A positively charged arginine stands out at this site, in a loop between helices on a surface otherwise made largely of acidic and nonpolar residues. It belongs to the target, a carrier domain-containing protein from Fibrisoma, and the binder is a nanobody. Every structure and outcome here is computed: the verdicts on binding come from scoring predicted interfaces, and nothing has been measured.

Target sequence: MTNDFDMTDSMNAPVRRMLREMGVRQEALTNEADLTLDLGLDSLDRIDLLVQLEIRYGIRIVDQEWHRLHTIRQMEYYVAEQIGRKRCLTSSLVKADIETAA

Starting nanobody: QVQLQESGGGSVQAGGSLRLSCVASGSVSSIKVVDWYRQAPGKQRELVAGITARDVAFYGDFVKGRFTISRDNAKNTVYLQMDSLKPEDTAVYYCAASTRGAFEGSADYWGHGTQVTVSS

The predicted pose of the binder on its target:
């Protein structure tokens, strides 16, 4: 229950979960794996992955930043950062609503 | 067209070691992933290990650090070093290659297998 420190290694991590659903072997989902050169995802697969992550986690993924990422480690860290940014913004909005209501 | 030939199988006592080799010939530049699978009589085939053309290695959960996969590109050969062997490792070991990537069921080419027997 201290998974906050290394979300990139969990089989339930966002990118790993989506890749398993796309048919990638669970065993091959290592931090070092390049989505294209090792796992075999083409450009359409990478776009589909981006869209599914945005939908599933309610985040925005910047296409040009995403395009420069290649490994599972890189993508998991990026996605975790976007999820954390959303959570921080959500917490601030809730706090502001409480203060305004007072 | 790719051909795969396994070698290095045999009989060994529990706790022993074996090294399997898989030599690839033909259109070897098209190979993205080489895997080792094993199948014991009456059991389903299962992934032992795989290695990509960039030397990224991965393993089935049961391996638990006992096996090491590696590649020698000059010889078009993939090795499986098997240490701390147990009787339950007894199986026919198959080399397989995929030109598509690390997707389930993506193996395009298979070797004929090499028997590994581990006695207690």

Numbering runs sequentially along each chain, with no antibody numbering scheme. The arginine is the target's Arg25, initially held by a salt bridge from the binder's Asp35 and a hydrogen bond from its Tyr37. The binder's CDR2 meets target Asp38, while its CDR3 lies along target residues 23–25 and 39–41. All substitutions are in the binder, and each mutant is made from and compared with the working design, the best one so far.

## Mutant 1: Positions 52 and 101

With Thr52→Val in CDR2 and Gly101→Ala in CDR3, predicted affinity is much lower. No reliable binding arrangement emerges. Thr52 donates a hydrogen bond to target Asp38, which valine, similar in shape but lacking a hydroxyl, cannot do. Gly101 skims the target near Leu39 and Gly40, where a methyl group may crowd the loop. Either substitution could be responsible.

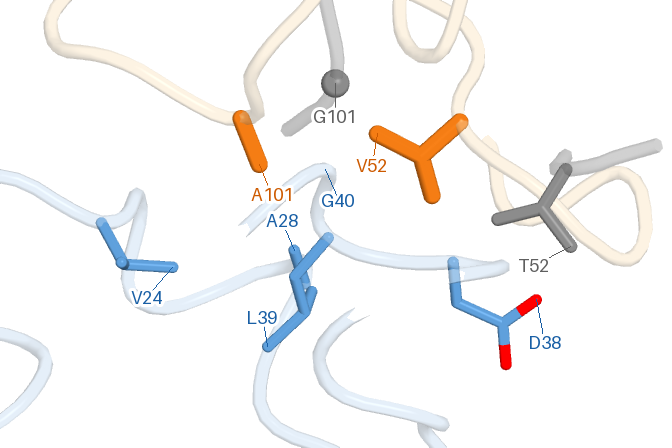
Thr52→Val and Gly101→Ala near target Asp38, Leu39 and Gly40, with old side chains gray, new ones orange and target residues blue. Here and below, any dashes link polar atoms that lie close in one sampled model; the text follows the consensus of the predictions, so the two can differ.

## Mutant 2: Position 102

Ala102→Asp is predicted to destabilize the complex severely. The model no longer places the binder with confidence. Ala102, in CDR3, rests against target Leu39 and forms main-chain hydrogen bonds with both Arg25 and Leu39. A carboxylate in this close-fitting spot would probably lose its water without adequate compensation, even with an arginine nearby.

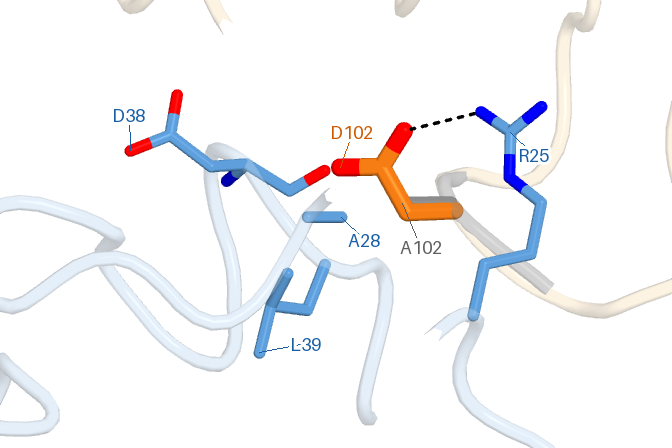
Ala102→Asp among target Arg25, Ala28, Asp38 and Leu39.

## Mutant 3: Positions 28 and 56

Predicted affinity increases with Val28→Thr in CDR1 and Val56→Ile in CDR2. Position 28 has no lasting contact with the target in either form. Val56 lies against target Glu32 and Asp38, whereas isoleucine keeps only Asp38, so the contacts do not explain the gain. Both substitutions enter the working design.

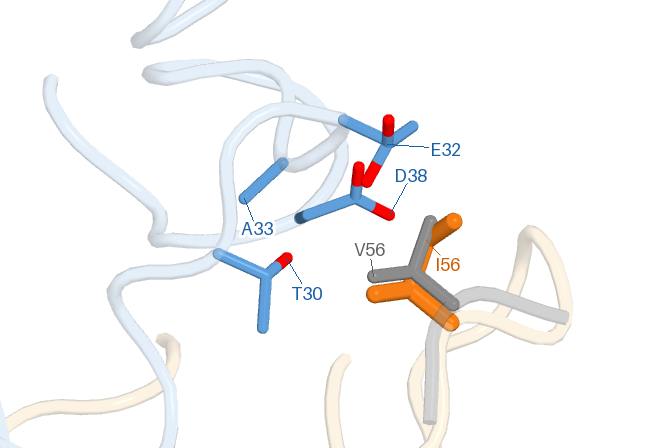
Val56→Ile beside target Glu32, Ala33 and Asp38.

## Mutant 4: Positions 54 and 100

The pair Arg54→Phe and Arg100→Leu is computed to be highly unfavorable. The binder shifts on the target. Phenylalanine retains the CDR2 arginine's contact with target Leu37 but loses its salt bridge to Asp38. Position 100, in CDR3, only grazes Leu39 and Gly40 before and after. The lost bridge is a plausible cause, although the mutant also removes two positive charges facing an acidic protein.

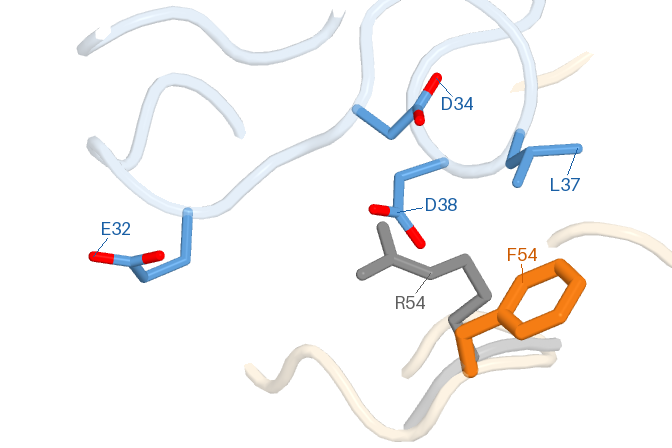
Arg54→Phe with target Asp34, Leu37 and Asp38.

## Mutant 5: Positions 102 and 103

When Ala102→Trp and Phe103→Trp are combined, predicted affinity decreases sharply. The modelled arrangement becomes too uncertain to interpret. In the working design, Ala102 sits tight against target Leu39, and Phe103 covers Gly23, Val24, Gly40 and Leu41. Two adjacent indole rings probably exceed the room available, though their separate effects are unknown.

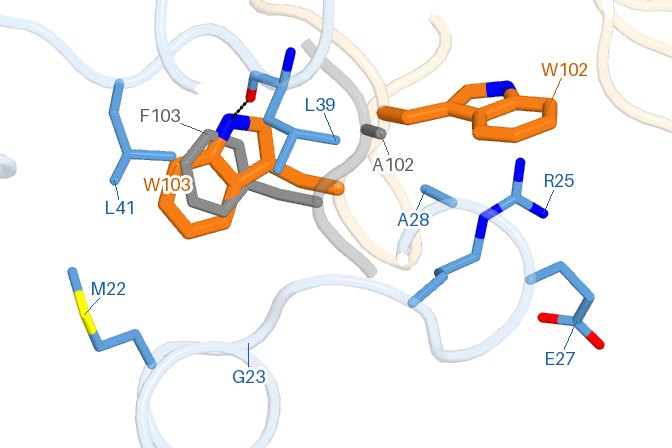
Ala102→Trp and Phe103→Trp near target Gly23, Arg25, Leu39 and Leu41.

## Mutant 6: Position 58

Phe58→His, in CDR2, is predicted to stabilize the complex. Histidine preserves the phenyl ring's contacts with target Glu27 and Ala28 and adds a hydrogen bond to Arg25. The binder's framework Leu47 also comes to rest against that arginine. The imidazole seems to suit this spot because it offers both a flat face and a nitrogen that can accept a hydrogen bond. His58 is carried forward.

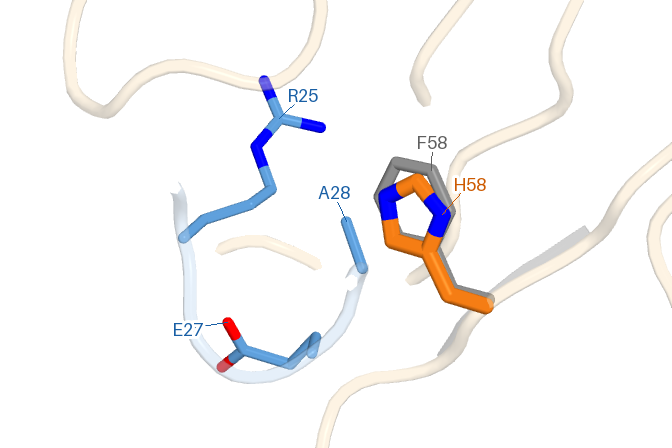
Phe58→His beside target Arg25, Glu27 and Ala28.

## Mutant 7: Position 56

Reversing an earlier substitution with Ile56→Val leaves predicted affinity essentially unchanged. Both side chains touch target Asp38, although the binder's Arg54 loses its close packing against that residue. The extra carbon appears to matter little in this background, which cautions against crediting it for the gain in mutant 3. The working design keeps isoleucine.

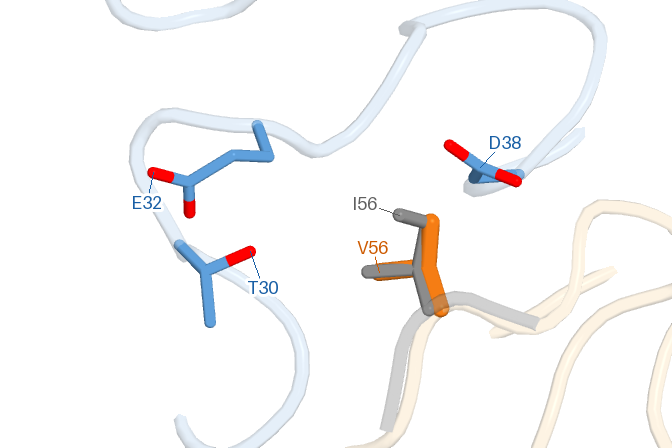
Ile56→Val near target Thr30, Glu32 and Asp38.

## Mutant 8: Positions 59 and 106

Predicted affinity is far lower after Tyr59→Arg in CDR2 and Ser106→Thr in CDR3. Position 59 brushes target Glu27 in both forms, with no new salt bridge, and position 106 loses a faint contact with Arg25. Elsewhere, the binder's Tyr37 stops hydrogen bonding to Arg25 and Leu47 no longer leans on it. This suggests an indirect disturbance around the arginine, traceable to neither substitution alone.

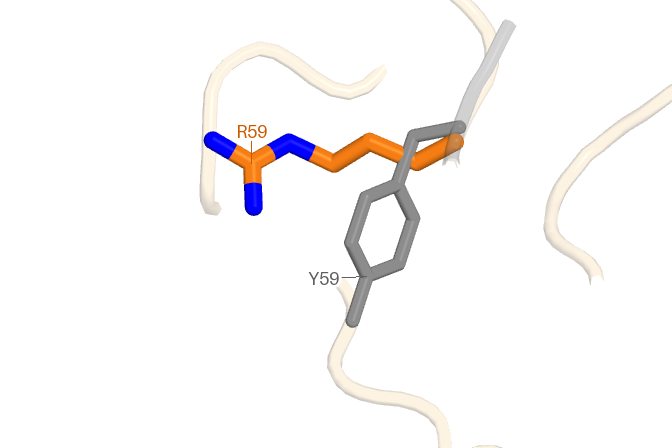
Tyr59→Arg, with no target residue near enough to be drawn.

## Mutant 9: Position 32

The charge reversal Lys32→Asp is computed to be strongly unfavorable. The CDR1 lysine makes only glancing contact with target Thr36, and aspartate makes none that persists. The binder's Phe103 also loses contact with Gly40. These small changes hardly account for the result, but repulsion from the acidic target might contribute.

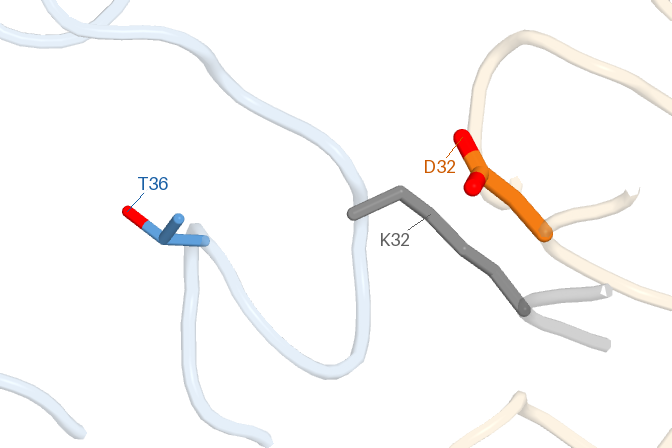
Lys32→Asp near target Thr36.

## Mutant 10: Positions 32 and 52

Together, Lys32→Ser and Thr52→Tyr are predicted to destabilize the complex greatly. No dependable structure of the complex is obtained. Tyrosine has a hydroxyl, but carries it much too far out to copy threonine's hydrogen bond to target Asp38. The lysine near Thr36 is also gone again, so bulk at 52 and lost charge at 32 are both possible causes.

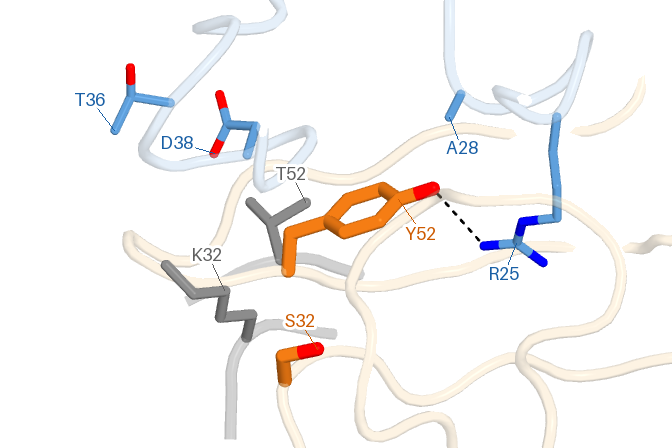
Lys32→Ser and Thr52→Tyr near target Arg25, Thr36 and Asp38.

## Mutant 11: Positions 58 and 104

With His58→Tyr and Glu104→Pro, predicted affinity decreases steeply. Tyrosine stays against target Glu27 and Ala28 but loses the hydrogen bond to Arg25. Proline, in CDR3, touches Gly23 and Val24, but it has no amide hydrogen, and glutamate's main-chain bond to Gly23 disappears along with its Arg25 contact. The binder's Ala102 also switches a backbone partner from Leu39 to Asp38. Both the altered backbone pairing and the lost histidine may contribute.

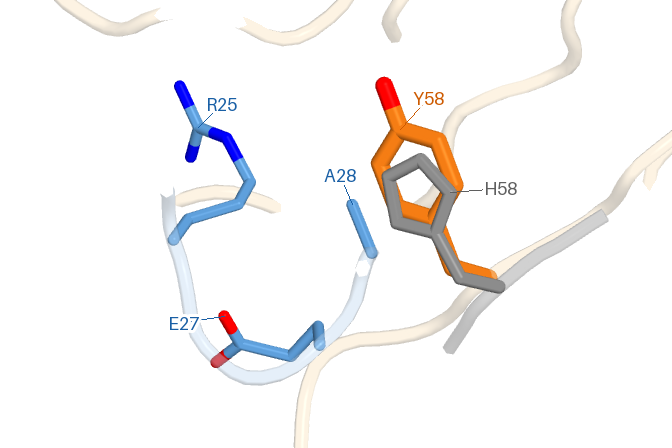
His58→Tyr beside target Arg25, Glu27 and Ala28.

## Mutant 12: Positions 52 and 107

For Thr52→Ser with Ala107→Asp, predicted affinity is higher. Serine maintains threonine's hydrogen bond and contact with target Asp38. Where the CDR3 alanine had no consistent partner, aspartate forms a salt bridge with Arg25. That bridge is an attractive explanation, although neither substitution is tested alone. The binder's Phe103 loses its Gly40 contact, so this contact appears dispensable. Both substitutions join the working design.

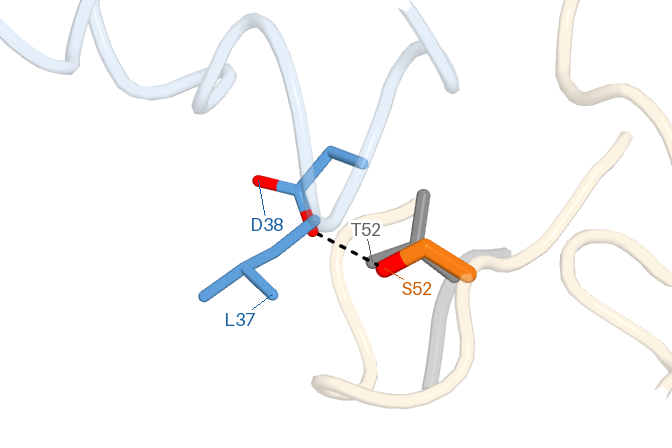
Thr52→Ser beside target Leu37 and Asp38.

## Mutant 13: Position 33

Val33→Tyr, in CDR1, is computed to be very unfavorable. Valine lies just within reach of target Arg25 and Asp38. Tyrosine presses against Asp38, while the binder's Tyr37 loses its hydrogen bond to Arg25. The ring may intrude between these two target residues, costing more than its added contact provides.

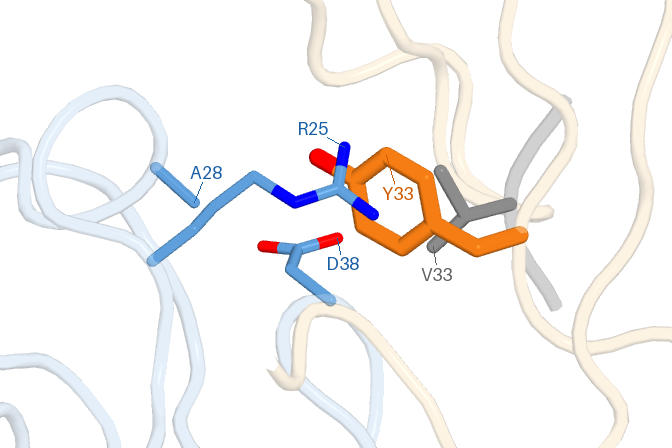
Val33→Tyr among target Arg25, Ala28 and Asp38.

## Mutant 14: Position 107

Predicted affinity holds steady with Asp107→Glu. The longer side chain still forms the salt bridge to target Arg25, suggesting that either acid serves. The hydrogen bond from the binder's Tyr37 is lost here too, so its loss alone is unlikely to explain mutants 8 and 13. Aspartate stays in the working design.

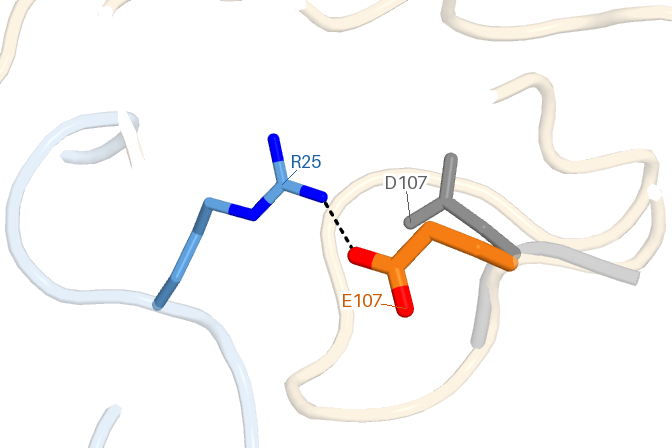
Asp107→Glu with target Arg25.

## Mutant 15: Position 103

After Phe103→Leu, predicted affinity is much lower. Phenylalanine spans target Gly23, Val24 and Leu41, whereas leucine reaches only Val24. Hydrophobic character alone seems insufficient, and the broad, flat ring probably matters for covering this patch.

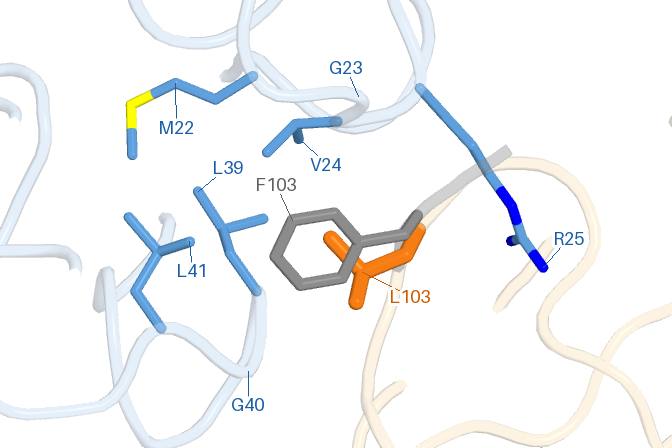
Phe103→Leu near target Gly23, Val24 and Leu41.

## Mutant 16: Position 56

Ile56→Arg is computed to be roughly neutral. Isoleucine simply touches target Asp38. Arginine adds a salt bridge to it, contacts Glu32 and Ala33, and hydrogen bonds to the Glu32 backbone, as the binder's Arg54 now does too. The cost of desolvating and ordering a flexible side chain may offset these additions. Isoleucine is retained.

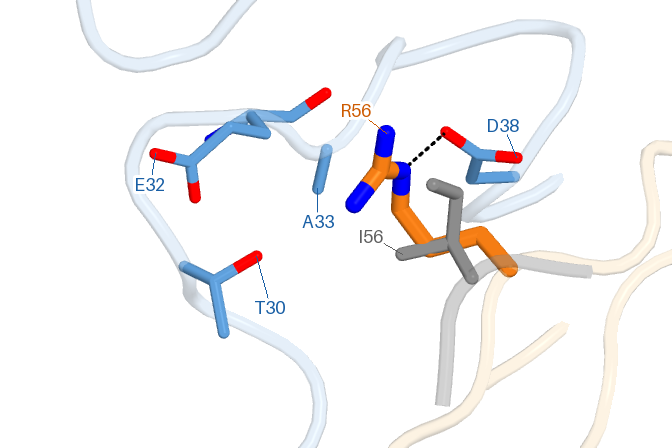
Ile56→Arg near target Glu32, Ala33 and Asp38.

## Mutant 17: Position 56

With Ile56→Ser, predicted affinity is about the same. Serine still touches target Asp38, while the binder's Arg54 gains a hydrogen bond to the Glu32 backbone and His58 settles against Arg25. Small, branched and charged residues all perform similarly at 56, suggesting a tolerant edge position. The working design is unchanged.

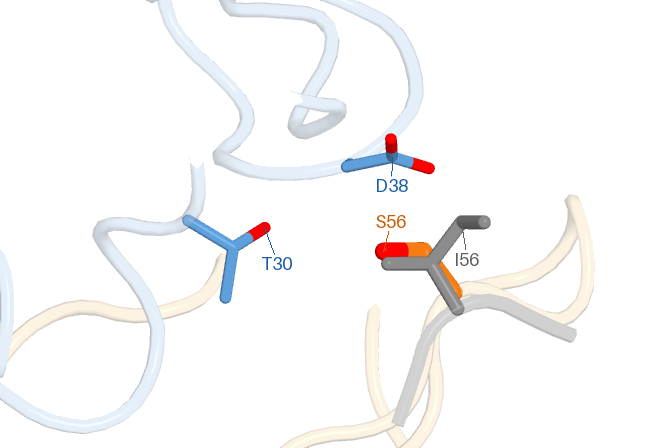
Ile56→Ser near target Thr30 and Asp38.

## Mutant 18: Positions 101 and 103

Gly101→Asn with Phe103→Trp is predicted to destabilize the complex markedly. Asparagine meets target Gly40, which glycine only skims. Tryptophan keeps phenylalanine's partners, extends to Met22 and Asp45, and hydrogen bonds to the Leu39 backbone. These richer contacts do not explain the decline. Strain from replacing glycine or accommodating the larger ring is possible, but the two cannot be separated.

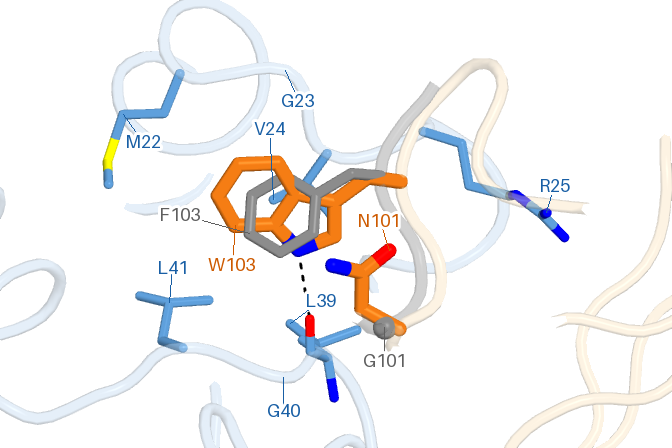
Gly101→Asn and Phe103→Trp near target Met22, Val24, Leu39, Gly40 and Leu41.

## What the predictions favor

The best design overall is mutant 12, carrying Val28→Thr, Thr52→Ser, Val56→Ile, Phe58→His and Ala107→Asp. Its modelled interface is confident, and its predicted affinity is far higher than that of the starting nanobody.

Final nanobody: QVQLQESGGGSVQAGGSLRLSCVASGSTSSIKVVDWYRQAPGKQRELVAGISARDIAHYGDFVKGRFTISRDNAKNTVYLQMDSLKPEDTAVYYCAASTRGAFEGSDDYWGHGTQVTVSS

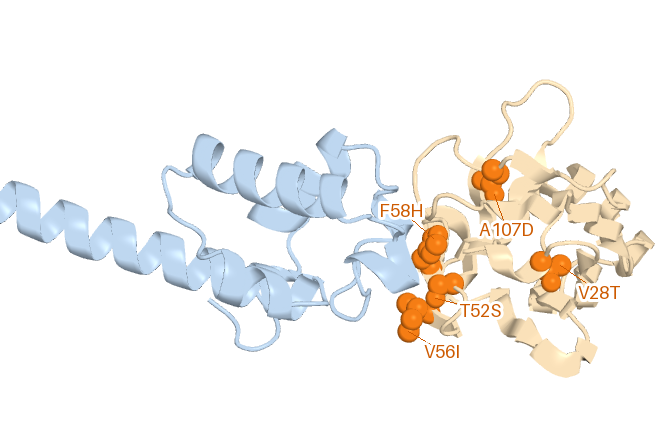
The whole final complex, with the target pale blue, the binder pale orange and the side chains that differ from the start as orange spheres.

The predictions favor surrounding target Arg25 with acids and hydrogen-bond acceptors: the binder's Asp35 and Tyr37, histidine at 58, and aspartate or glutamate at 107. At target Asp38 they favor a small hydroxyl residue at binder position 52 and arginine at 54, although the evidence for both comes from double mutants. Position 56 accepts varied side chains.

In CDR3, the favored arrangement has glycine at 101, alanine at 102 and phenylalanine at 103, with the ring covering target Gly23, Val24 and Leu41. The main chain at 102 and 104 should remain free to pair with the target's backbone.

The clearest things to avoid are an acid at 32 or 102, a large ring at 33, and leucine at 103. Added bulk at 52 or 101–103 and proline at 104 are also suspect, though seen only in combinations. Against this target, predicted affinity appears to depend more on a close fit and well-placed polar partners than on extra contact.